# Editing a nanobody against coenzyme PQQ synthesis protein D

The surface this nanobody covers is made of helices, neighbouring strands and connecting loops, and it mixes hydrophobic side chains with charged ones. It belongs to coenzyme PQQ synthesis protein D from Clostridia, and the sequence shown may be a single domain of that protein. All structures and binding effects here come from computation and should not be taken as experimental results.

Target sequence: MSRVKIKDRNYLEQIPVKNPEFPWKENEQGIVTVDMVHKGLFDKLAQKLWITPKVSHIKLDRFGSFVWKQIDGSRSLIEIGILVKEEFGDKAEPLYERLAKYFDMLKNNRFVSYRKQ

Starting nanobody: EVQLQESGGGLVQAGGSLRLSCAASGRTSIIYIMGWFRQAPGKEREFVAEIIWSNGNTYYADSVKGRFTISRDNAKNTVYLQMNSLKPEDTAVYYCAAKPLLGFDYSYWGQGTQVTVSS

Co-folded model of the target and the binder:
Amino acid sequence: MSRVKIKDRNYLEQIPVKNPEFPWKENEQGIVTVDMVHKGLFDKLAQKLWITPKVSHIKLDRFGSFVWKQIDGSRSLIEIGILVKEEFGDKAEPLYERLAKYFDMLKNNRFVSYRKQ
Amino acid sequence: EVQLQESGGGLVQAGGSLRLSCAASGRTSIIYIMGWFRQAPGKEREFVAEIIWSNGNTYYADSVKGRFTISRDNAKNTVYLQMNSLKPEDTAVYYCAAKPLLGFDYSYWGQGTQVTVSS
């Protein structure tokens, strides 16, 4: 289980912004699918050889779909957590530990960035 | 779609060792984390170990730390759980699980393999 070090007292006050290079859509049940272009070695070869790059269509789970939709460039992680608690109740617990892990993954894989403070 | 298949379970004496394997197939390019969970009769499923696919970082439940090792073979899309110094308390059905990239929770699960540790 990944552990988030809370050395920065303002970590949860950060405001995430979606990376516009990852298109996404929502189905009728509110489940989000994010399109990811594979950019590593394949991307380099595709440019050289005029080959269409692979696109992965990644379907998010219920919690991930809800969280993704709350990322609007204005809400902090704290504010997103309040909305998650309202939507899922006790099923969200331990709320901020899970949320911090999720945003760590999003940030590290460049799905989001944080606004300047 | 990701499919997970466990193998390597069985009966072993206390103090012994087993190695579990989990082969992933299907859309394996979307896997972010692979993990092992276990469920003893009458108990809730509990976390055992996980490995982050891209960097190899591992995490363990306290109850198995120092005795169990998770590892991966990226070429075979397979993770392993080496279980040493087995105790009767380790008796459970062991499940392989995968968390996809962008996943909040583990969403792909194997069928489970029984591990029985006799005293």

Residues are numbered sequentially along each chain, without an antibody numbering scheme, and every edit is to the binder.

At the start, most contacts come from the binder's CDR3 loop. Its Leu101 and Leu102 lie against a hydrophobic patch that includes target Val34, Met36, Ile58 and Phe111. Binder Phe104 sits among helical residues, while Asp105 forms a salt bridge with target Arg98. From CDR1, Tyr32 rests on target Met105.

## Step 1: Ile30→Leu + Ile33→Tyr + Gly103→Asn

Predicted binding is improved over the starting design. In CDR1, Leu30 settles on target Ile58, which isoleucine only grazed, and Tyr33 reaches target Lys101 from a position that had no stable partner. In CDR3, Asn103 adds a hydrogen bond to the backbone of target Asp61.

Binder Phe104 also gains target Val67, while binder Arg27 loses its hydrogen bond to the backbone of target His57. Any of the edits could contribute, and all three are carried forward.

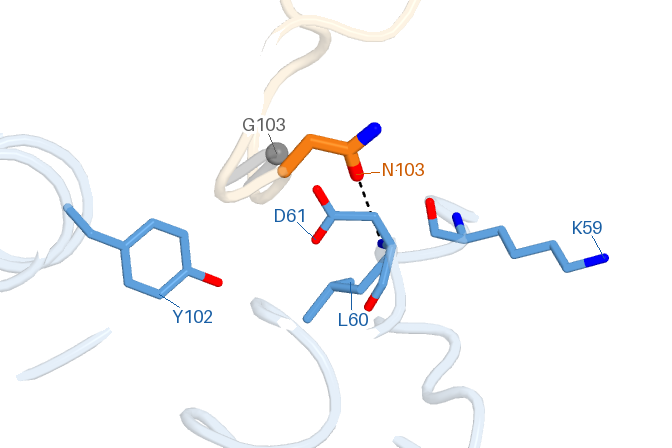
Gly103→Asn near target Lys59, Leu60, Asp61 and Tyr102, with the old side chain in gray, the new one in orange and target residues in blue. Throughout, dashed lines are the polar contacts of just the one model drawn; the text follows the consensus of the predictions, so the two can differ.

## Step 2: Phe104→Trp

This CDR3 edit is predicted to improve binding. Tryptophan touches the same target residues as phenylalanine, namely Phe63, Val67, Arg98, Leu99 and Tyr102, and retains the backbone hydrogen bond to target Asp61. With the partners unchanged, a plausible explanation is that the larger ring fills this mostly hydrophobic site more completely. Trp104 joins the best design so far.

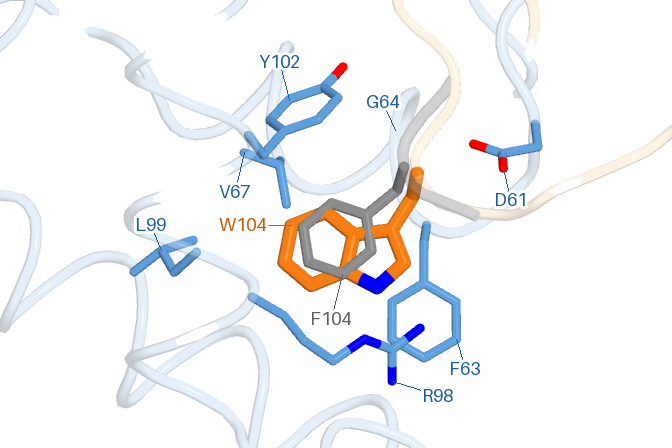
Phe104→Trp among target Phe63, Val67, Arg98, Leu99 and Tyr102.

## Step 3: Trp104→Met

The methionine variant is predicted to bind much more weakly. It keeps the backbone hydrogen bond and most of the packing but no longer reaches target Val67. Hydrophobicity alone seems insufficient here: a slim, flexible chain probably cannot replace a broad ring beside target Phe63 and Tyr102. Trp104 stays.

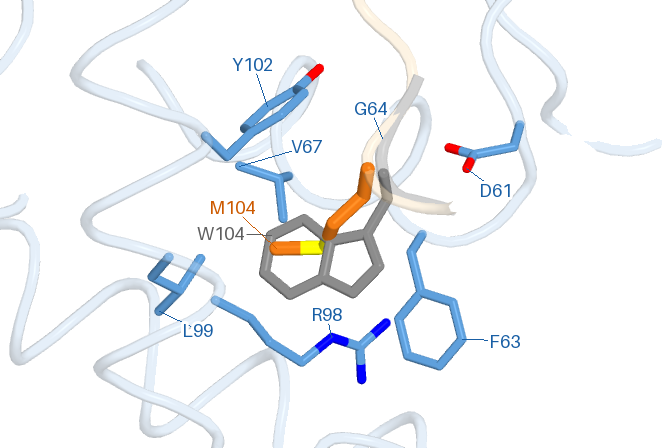
Trp104→Met with target Phe63, Val67, Arg98 and Tyr102.

## Step 4: Ser29→Phe + Ser107→Asn

By the model, this design is more likely to bind. Neither serine had a lasting contact. Phe29 in CDR1 now lies against Ser56 on a target strand, Asn107 in CDR3 brushes target Asp61, and binder Leu101 picks up target Asn109. The ring may help by covering more surface, but its effect cannot be separated from that of Asn107. Both edits are kept.

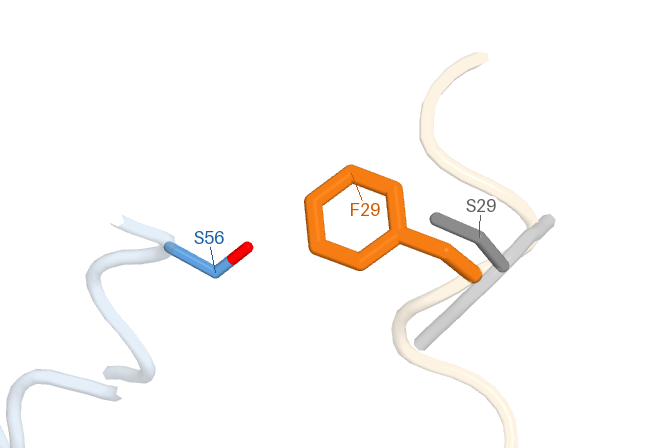
Ser29→Phe beside target Ser56.

## Step 5: Tyr33→Ala

Predicted binding is sharply reduced. Alanine gives up the contact with target Lys101, and the nanobody shifts on the surface. Binder Phe29, Leu30 and Tyr32 leave their respective target partners, Ser56, Ile58 and Met105. New contacts, including a hydrogen bond from binder Asn55 to target Asn109, do not appear to compensate.

The tyrosine ring, lying along the lysine side chain, probably helps hold CDR1 in position. It is retained.

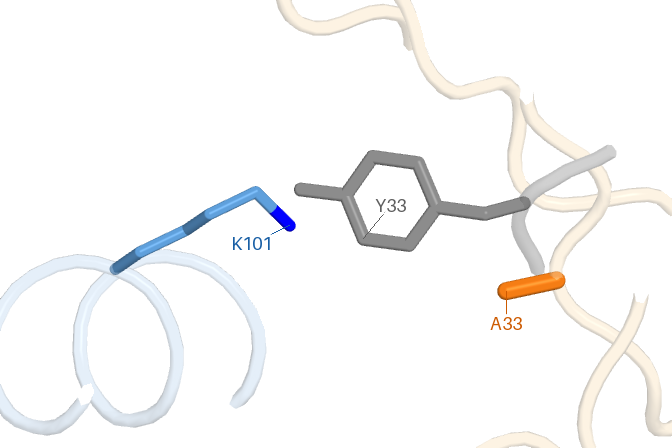
Tyr33→Ala beside target Lys101.

## Step 6: Tyr33→Phe + Asp105→Tyr

Together these edits are predicted to impair binding severely. Phe33 still rests on target Lys101, though without a hydroxyl. In CDR3, Tyr105 contacts target Phe63 and removes a like-charge pairing with target Asp61, but it forfeits the salt bridge to target Arg98. Binder Leu101 also loses target Met105 and Phe111.

The broken salt bridge is a reasonable suspect, although the missing hydroxyl may matter too. Neither edit is kept.

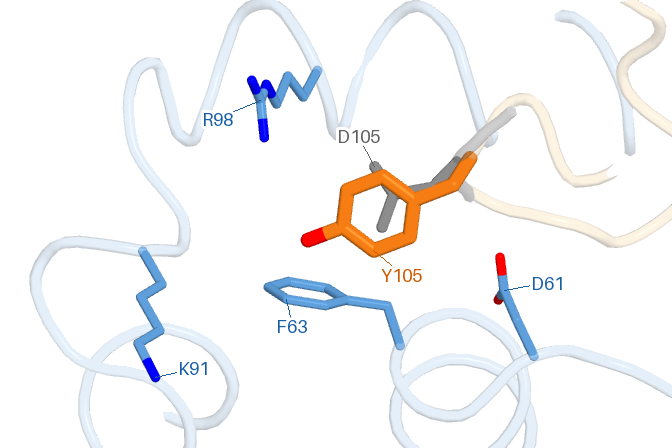
Asp105→Tyr near target Asp61, Phe63, Lys91 and Arg98.

## Step 7: Tyr33→Trp + Leu101→Trp

This variant is far less likely to bind, by the model, which finds no reliable placement for it. Previously, Tyr33 met target Lys101, and Leu101 fitted against target Met36, Met105, Asn109 and Phe111. One or both tryptophans may be too bulky, but there are no trustworthy new contacts to check that against. Both edits are dropped.

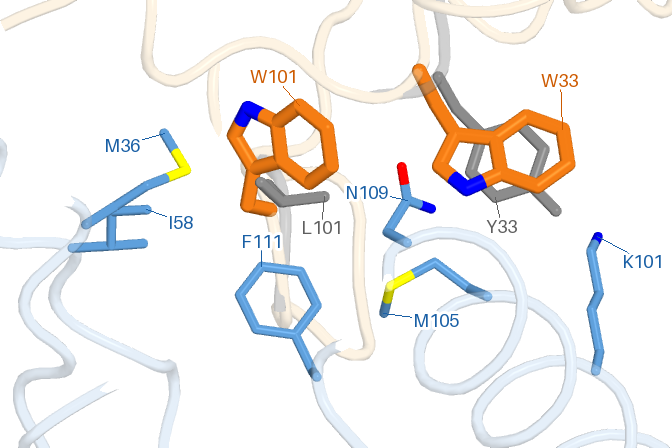
Leu101→Trp + Tyr33→Trp with target Met36, Lys101, Met105, Asn109 and Phe111.

## Step 8: Tyr33→Gln + Asp105→Phe

The model predicts much weaker binding. Gln33 only skims target Lys101 and Met105. Phe105 lies against target Phe63 and Arg98 but cannot form a salt bridge.

The nanobody shifts and loses the same CDR1 contacts as in step 5, which is consistent with a positioning role for Tyr33. The cost cannot be divided between the edits, and both are discarded.

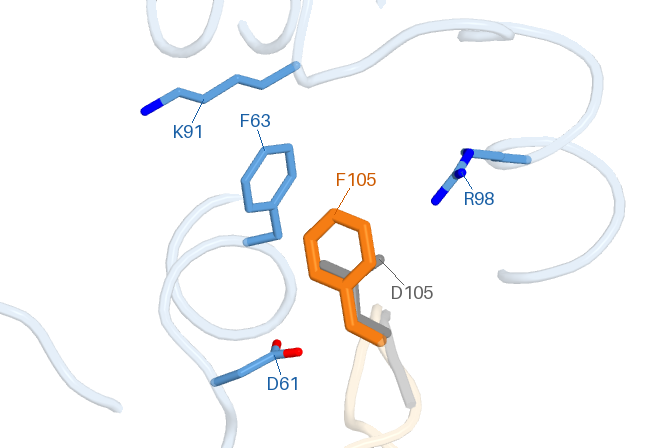
Asp105→Phe near target Asp61, Phe63 and Arg98.

## Step 9: Asn103→Asp

Predicted binding is reduced. In the best design so far, Asn103 hydrogen-bonds to the backbone of both target Lys59 and Asp61 and touches target Leu60. Aspartate retains only the contacts with target Asp61 and places a negative charge beside it. The two side chains are similar in shape, so repulsion and the loss of the amide hydrogen-bond donor are the likely causes. Asn103 remains.

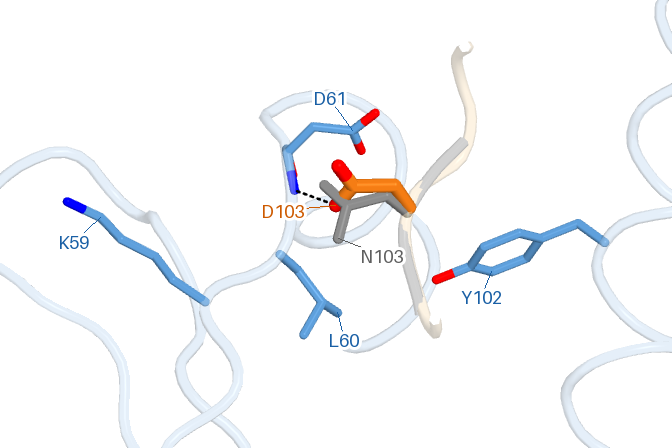
Asn103→Asp beside target Lys59, Leu60 and Asp61.

## Step 10: Trp53→Arg

The edit is predicted to impair binding. Neither residue at this CDR2 position makes a persistent contact with the target, so the contacts do not explain the result. The design keeps Trp53.

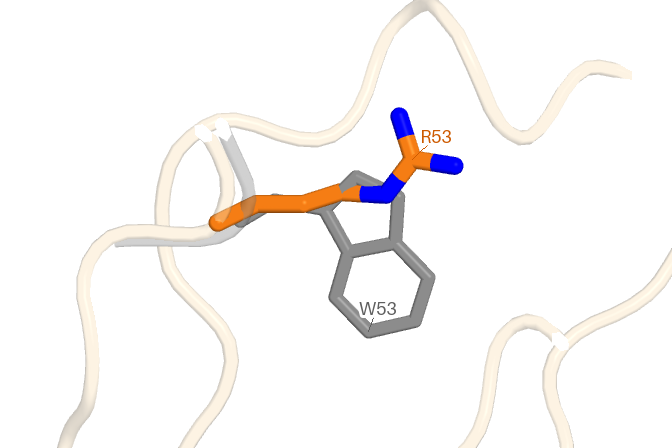
Trp53→Arg, with no target residue close enough to be drawn.

## Step 11: Tyr33→Leu + Trp104→Met + Asp105→Tyr

Predicted binding falls steeply. Leu33 fails to hold target Lys101, and Met104 loses target Val67 and Leu99. Tyr105 trades the salt bridge for hydrogen bonds to target Arg98 and the backbone of target Lys91.

Binder positions 104 and 105 both lose their backbone hydrogen bonds to target Asp61, suggesting that this stretch of CDR3 is less well seated. Met104 was already costly alone, so little can be concluded about the other edits. None is kept.

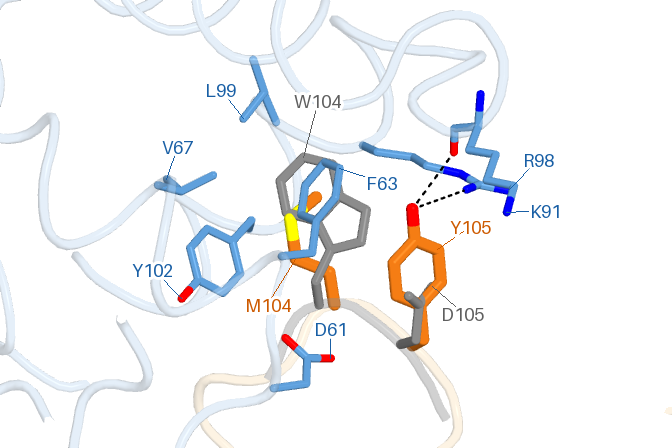
Trp104→Met + Asp105→Tyr with target Asp61, Phe63, Val67, Lys91 and Arg98.

## Step 12: Phe29→Tyr + Leu102→Phe

This pair is predicted to bind far more weakly. Tyr29 has only a glancing contact with target Ser56. Phe102 keeps the leucine's target partners, Val34, Ile58, Leu60 and Phe111, and adds target Trp68 and Leu106.

However, binder Leu30 leaves target Ile58, and binder Asn103 loses target Lys59 and Leu60. The larger ring at 102 may gain its contacts by displacing its neighbours, though Tyr29 could also be responsible. Both edits are set aside.

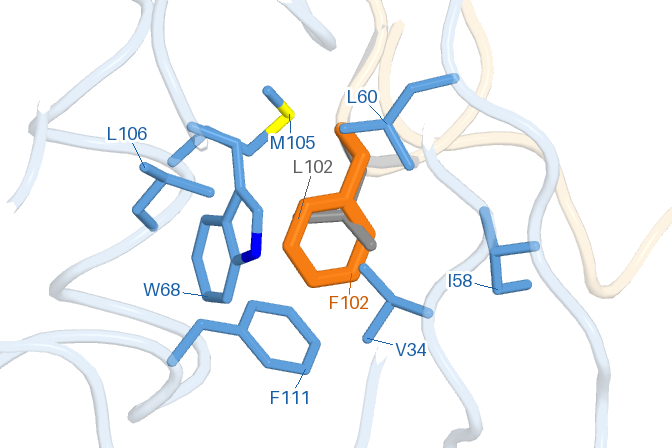
Leu102→Phe among target Val34, Ile58, Leu60, Trp68, Leu106 and Phe111.

## Step 13: Asn107→His

Predicted binding is essentially unchanged. Histidine lies against target Asp61 and hydrogen-bonds to it, where asparagine made only light contact. A new hydrogen bond may bring little benefit if it merely replaces bonds to water. The best design so far keeps Asn107.

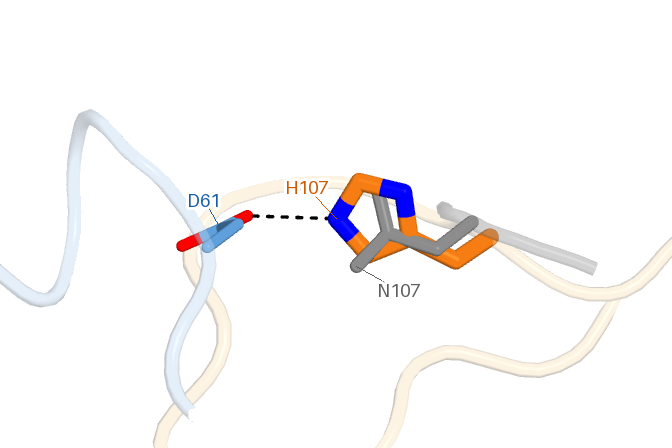
Asn107→His beside target Asp61.

## Step 14: Phe29→Ser + Lys99→Gly

The model rates this design as much less likely to bind. Ser29 loses target Ser56. Gly99 in CDR3 removes a positive charge near target Lys101 but makes no stable contact itself. Binder Leu30 also leaves target Ile58, and binder Asn103 loses its hydrogen bond to target Lys59.

Lost CDR1 packing, a more flexible CDR3 or both may outweigh any relief of repulsion. The edits are not carried forward.

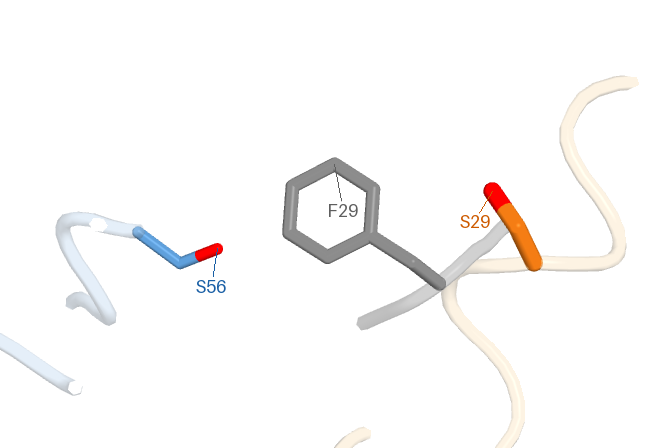
Phe29→Ser beside target Ser56.

## Step 15: Tyr32→Phe + Tyr33→Arg + Glu50→Asp

These edits are predicted to impair binding greatly. Phe32 preserves the contact with target Met105. Arg33, however, finds no stable partner, and its charge is a poor match for target Lys101. In CDR2, the shorter Asp50 loses the salt bridge that Glu50 makes with that same lysine.

Losing both the ring and the counter-charge at target Lys101 could explain the drop, although no edit is isolated. All three are dropped.

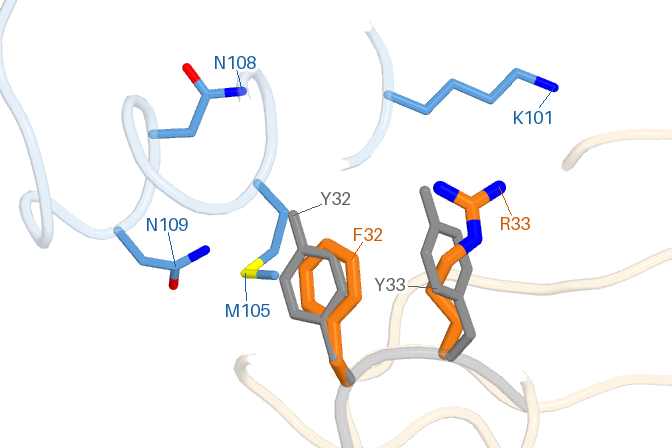
Tyr32→Phe + Tyr33→Arg near target Lys101, Met105, Asn108 and Asn109.

## Step 16: Tyr32→His

With histidine here, predicted binding is reduced. Both rings rest on target Met105, so the contacts alone do not account for the difference. The smaller, more polar histidine may cover the methionine less effectively. Tyr32 stays.

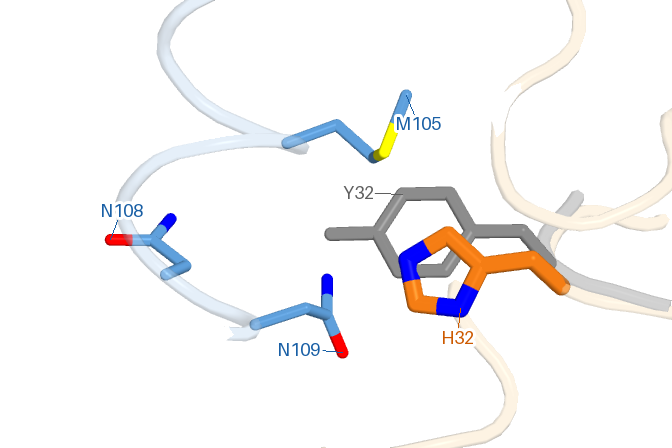
Tyr32→His near target Met105, Asn108 and Asn109.

## Step 17: Lys99→Gln + Pro100→Leu

The edited nanobody is predicted to bind more tightly. Gln99 removes the like-charge pairing with target Lys101 and lightly touches that residue and target Met105. Leu100 also grazes the methionine, where proline had no lasting contact. Binder Leu102 gains target Trp68, while binder Leu101 loses target Met105 and Phe111.

Unlike the glycine in step 14, glutamine removes the charge while retaining a long side chain. That may help, as may a change in loop shape on replacing proline. Both edits are kept.

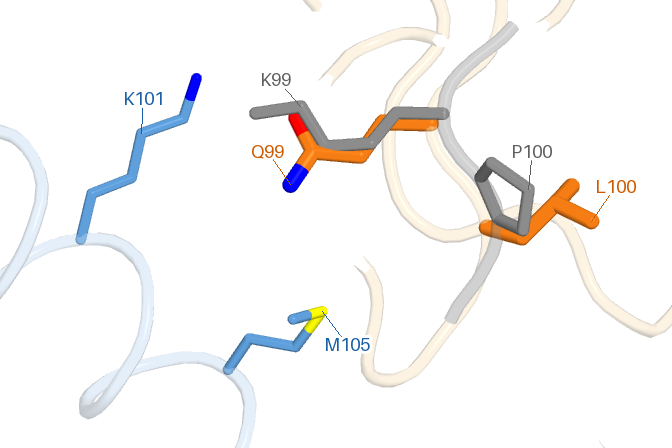
Lys99→Gln + Pro100→Leu near target Lys101 and Met105.

## The resulting design

The best design overall is the one from step 17, carrying Ser29→Phe + Ile30→Leu + Ile33→Tyr + Lys99→Gln + Pro100→Leu + Gly103→Asn + Phe104→Trp + Ser107→Asn. Its predicted binding is greatly improved over the start, and its interface is modelled with confidence.

Final nanobody: EVQLQESGGGLVQAGGSLRLSCAASGRTFLIYYMGWFRQAPGKEREFVAEIIWSNGNTYYADSVKGRFTISRDNAKNTVYLQMNSLKPEDTAVYYCAAQLLLNWDYNYWGQGTQVTVSS

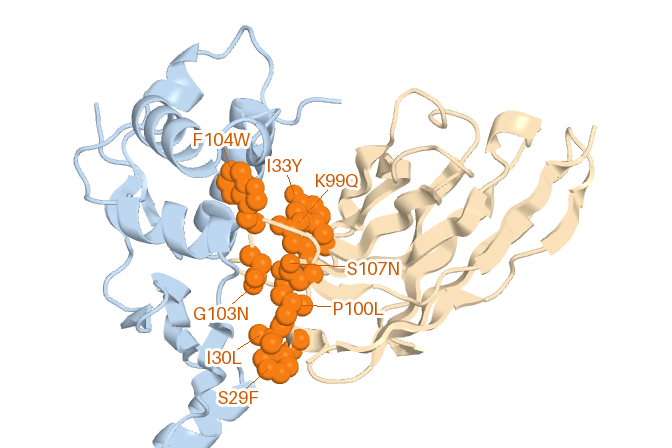
The whole final complex, with the target in pale blue, the binder in pale orange and the side chains that differ from the start as orange spheres.

## What this target wants from a binder

The predictions favor a CDR3 that combines close packing with backbone hydrogen bonds. Binder position 104 does best with a large aromatic side chain against target Phe63, Val67 and Tyr102, with tryptophan ahead of both phenylalanine and methionine. At binder position 103, a neutral amide suits the backbone of target Lys59 and Asp61. The favored design also retains Leu101 and Leu102 on the hydrophobic patch and Asp105 opposite target Arg98, though these were only ever changed alongside other edits.

Around target Lys101, the predictions favor the ring of binder Tyr33, the negative charge of Glu50 and neutral Gln99, the last introduced together with Leu100. Binder Tyr32 covers target Met105, while Phe29 and Leu30 extend the interface along the strand bearing target Ser56 and Ile58.

The single edits argue against alanine at binder position 33, methionine at 104, an acid at 103, histidine at 32 and arginine at 53. The combined edits suggest caution with bulky rings at 101, 102 and 105. Added contacts do not ensure tighter predicted binding, especially when neighbouring residues lose theirs.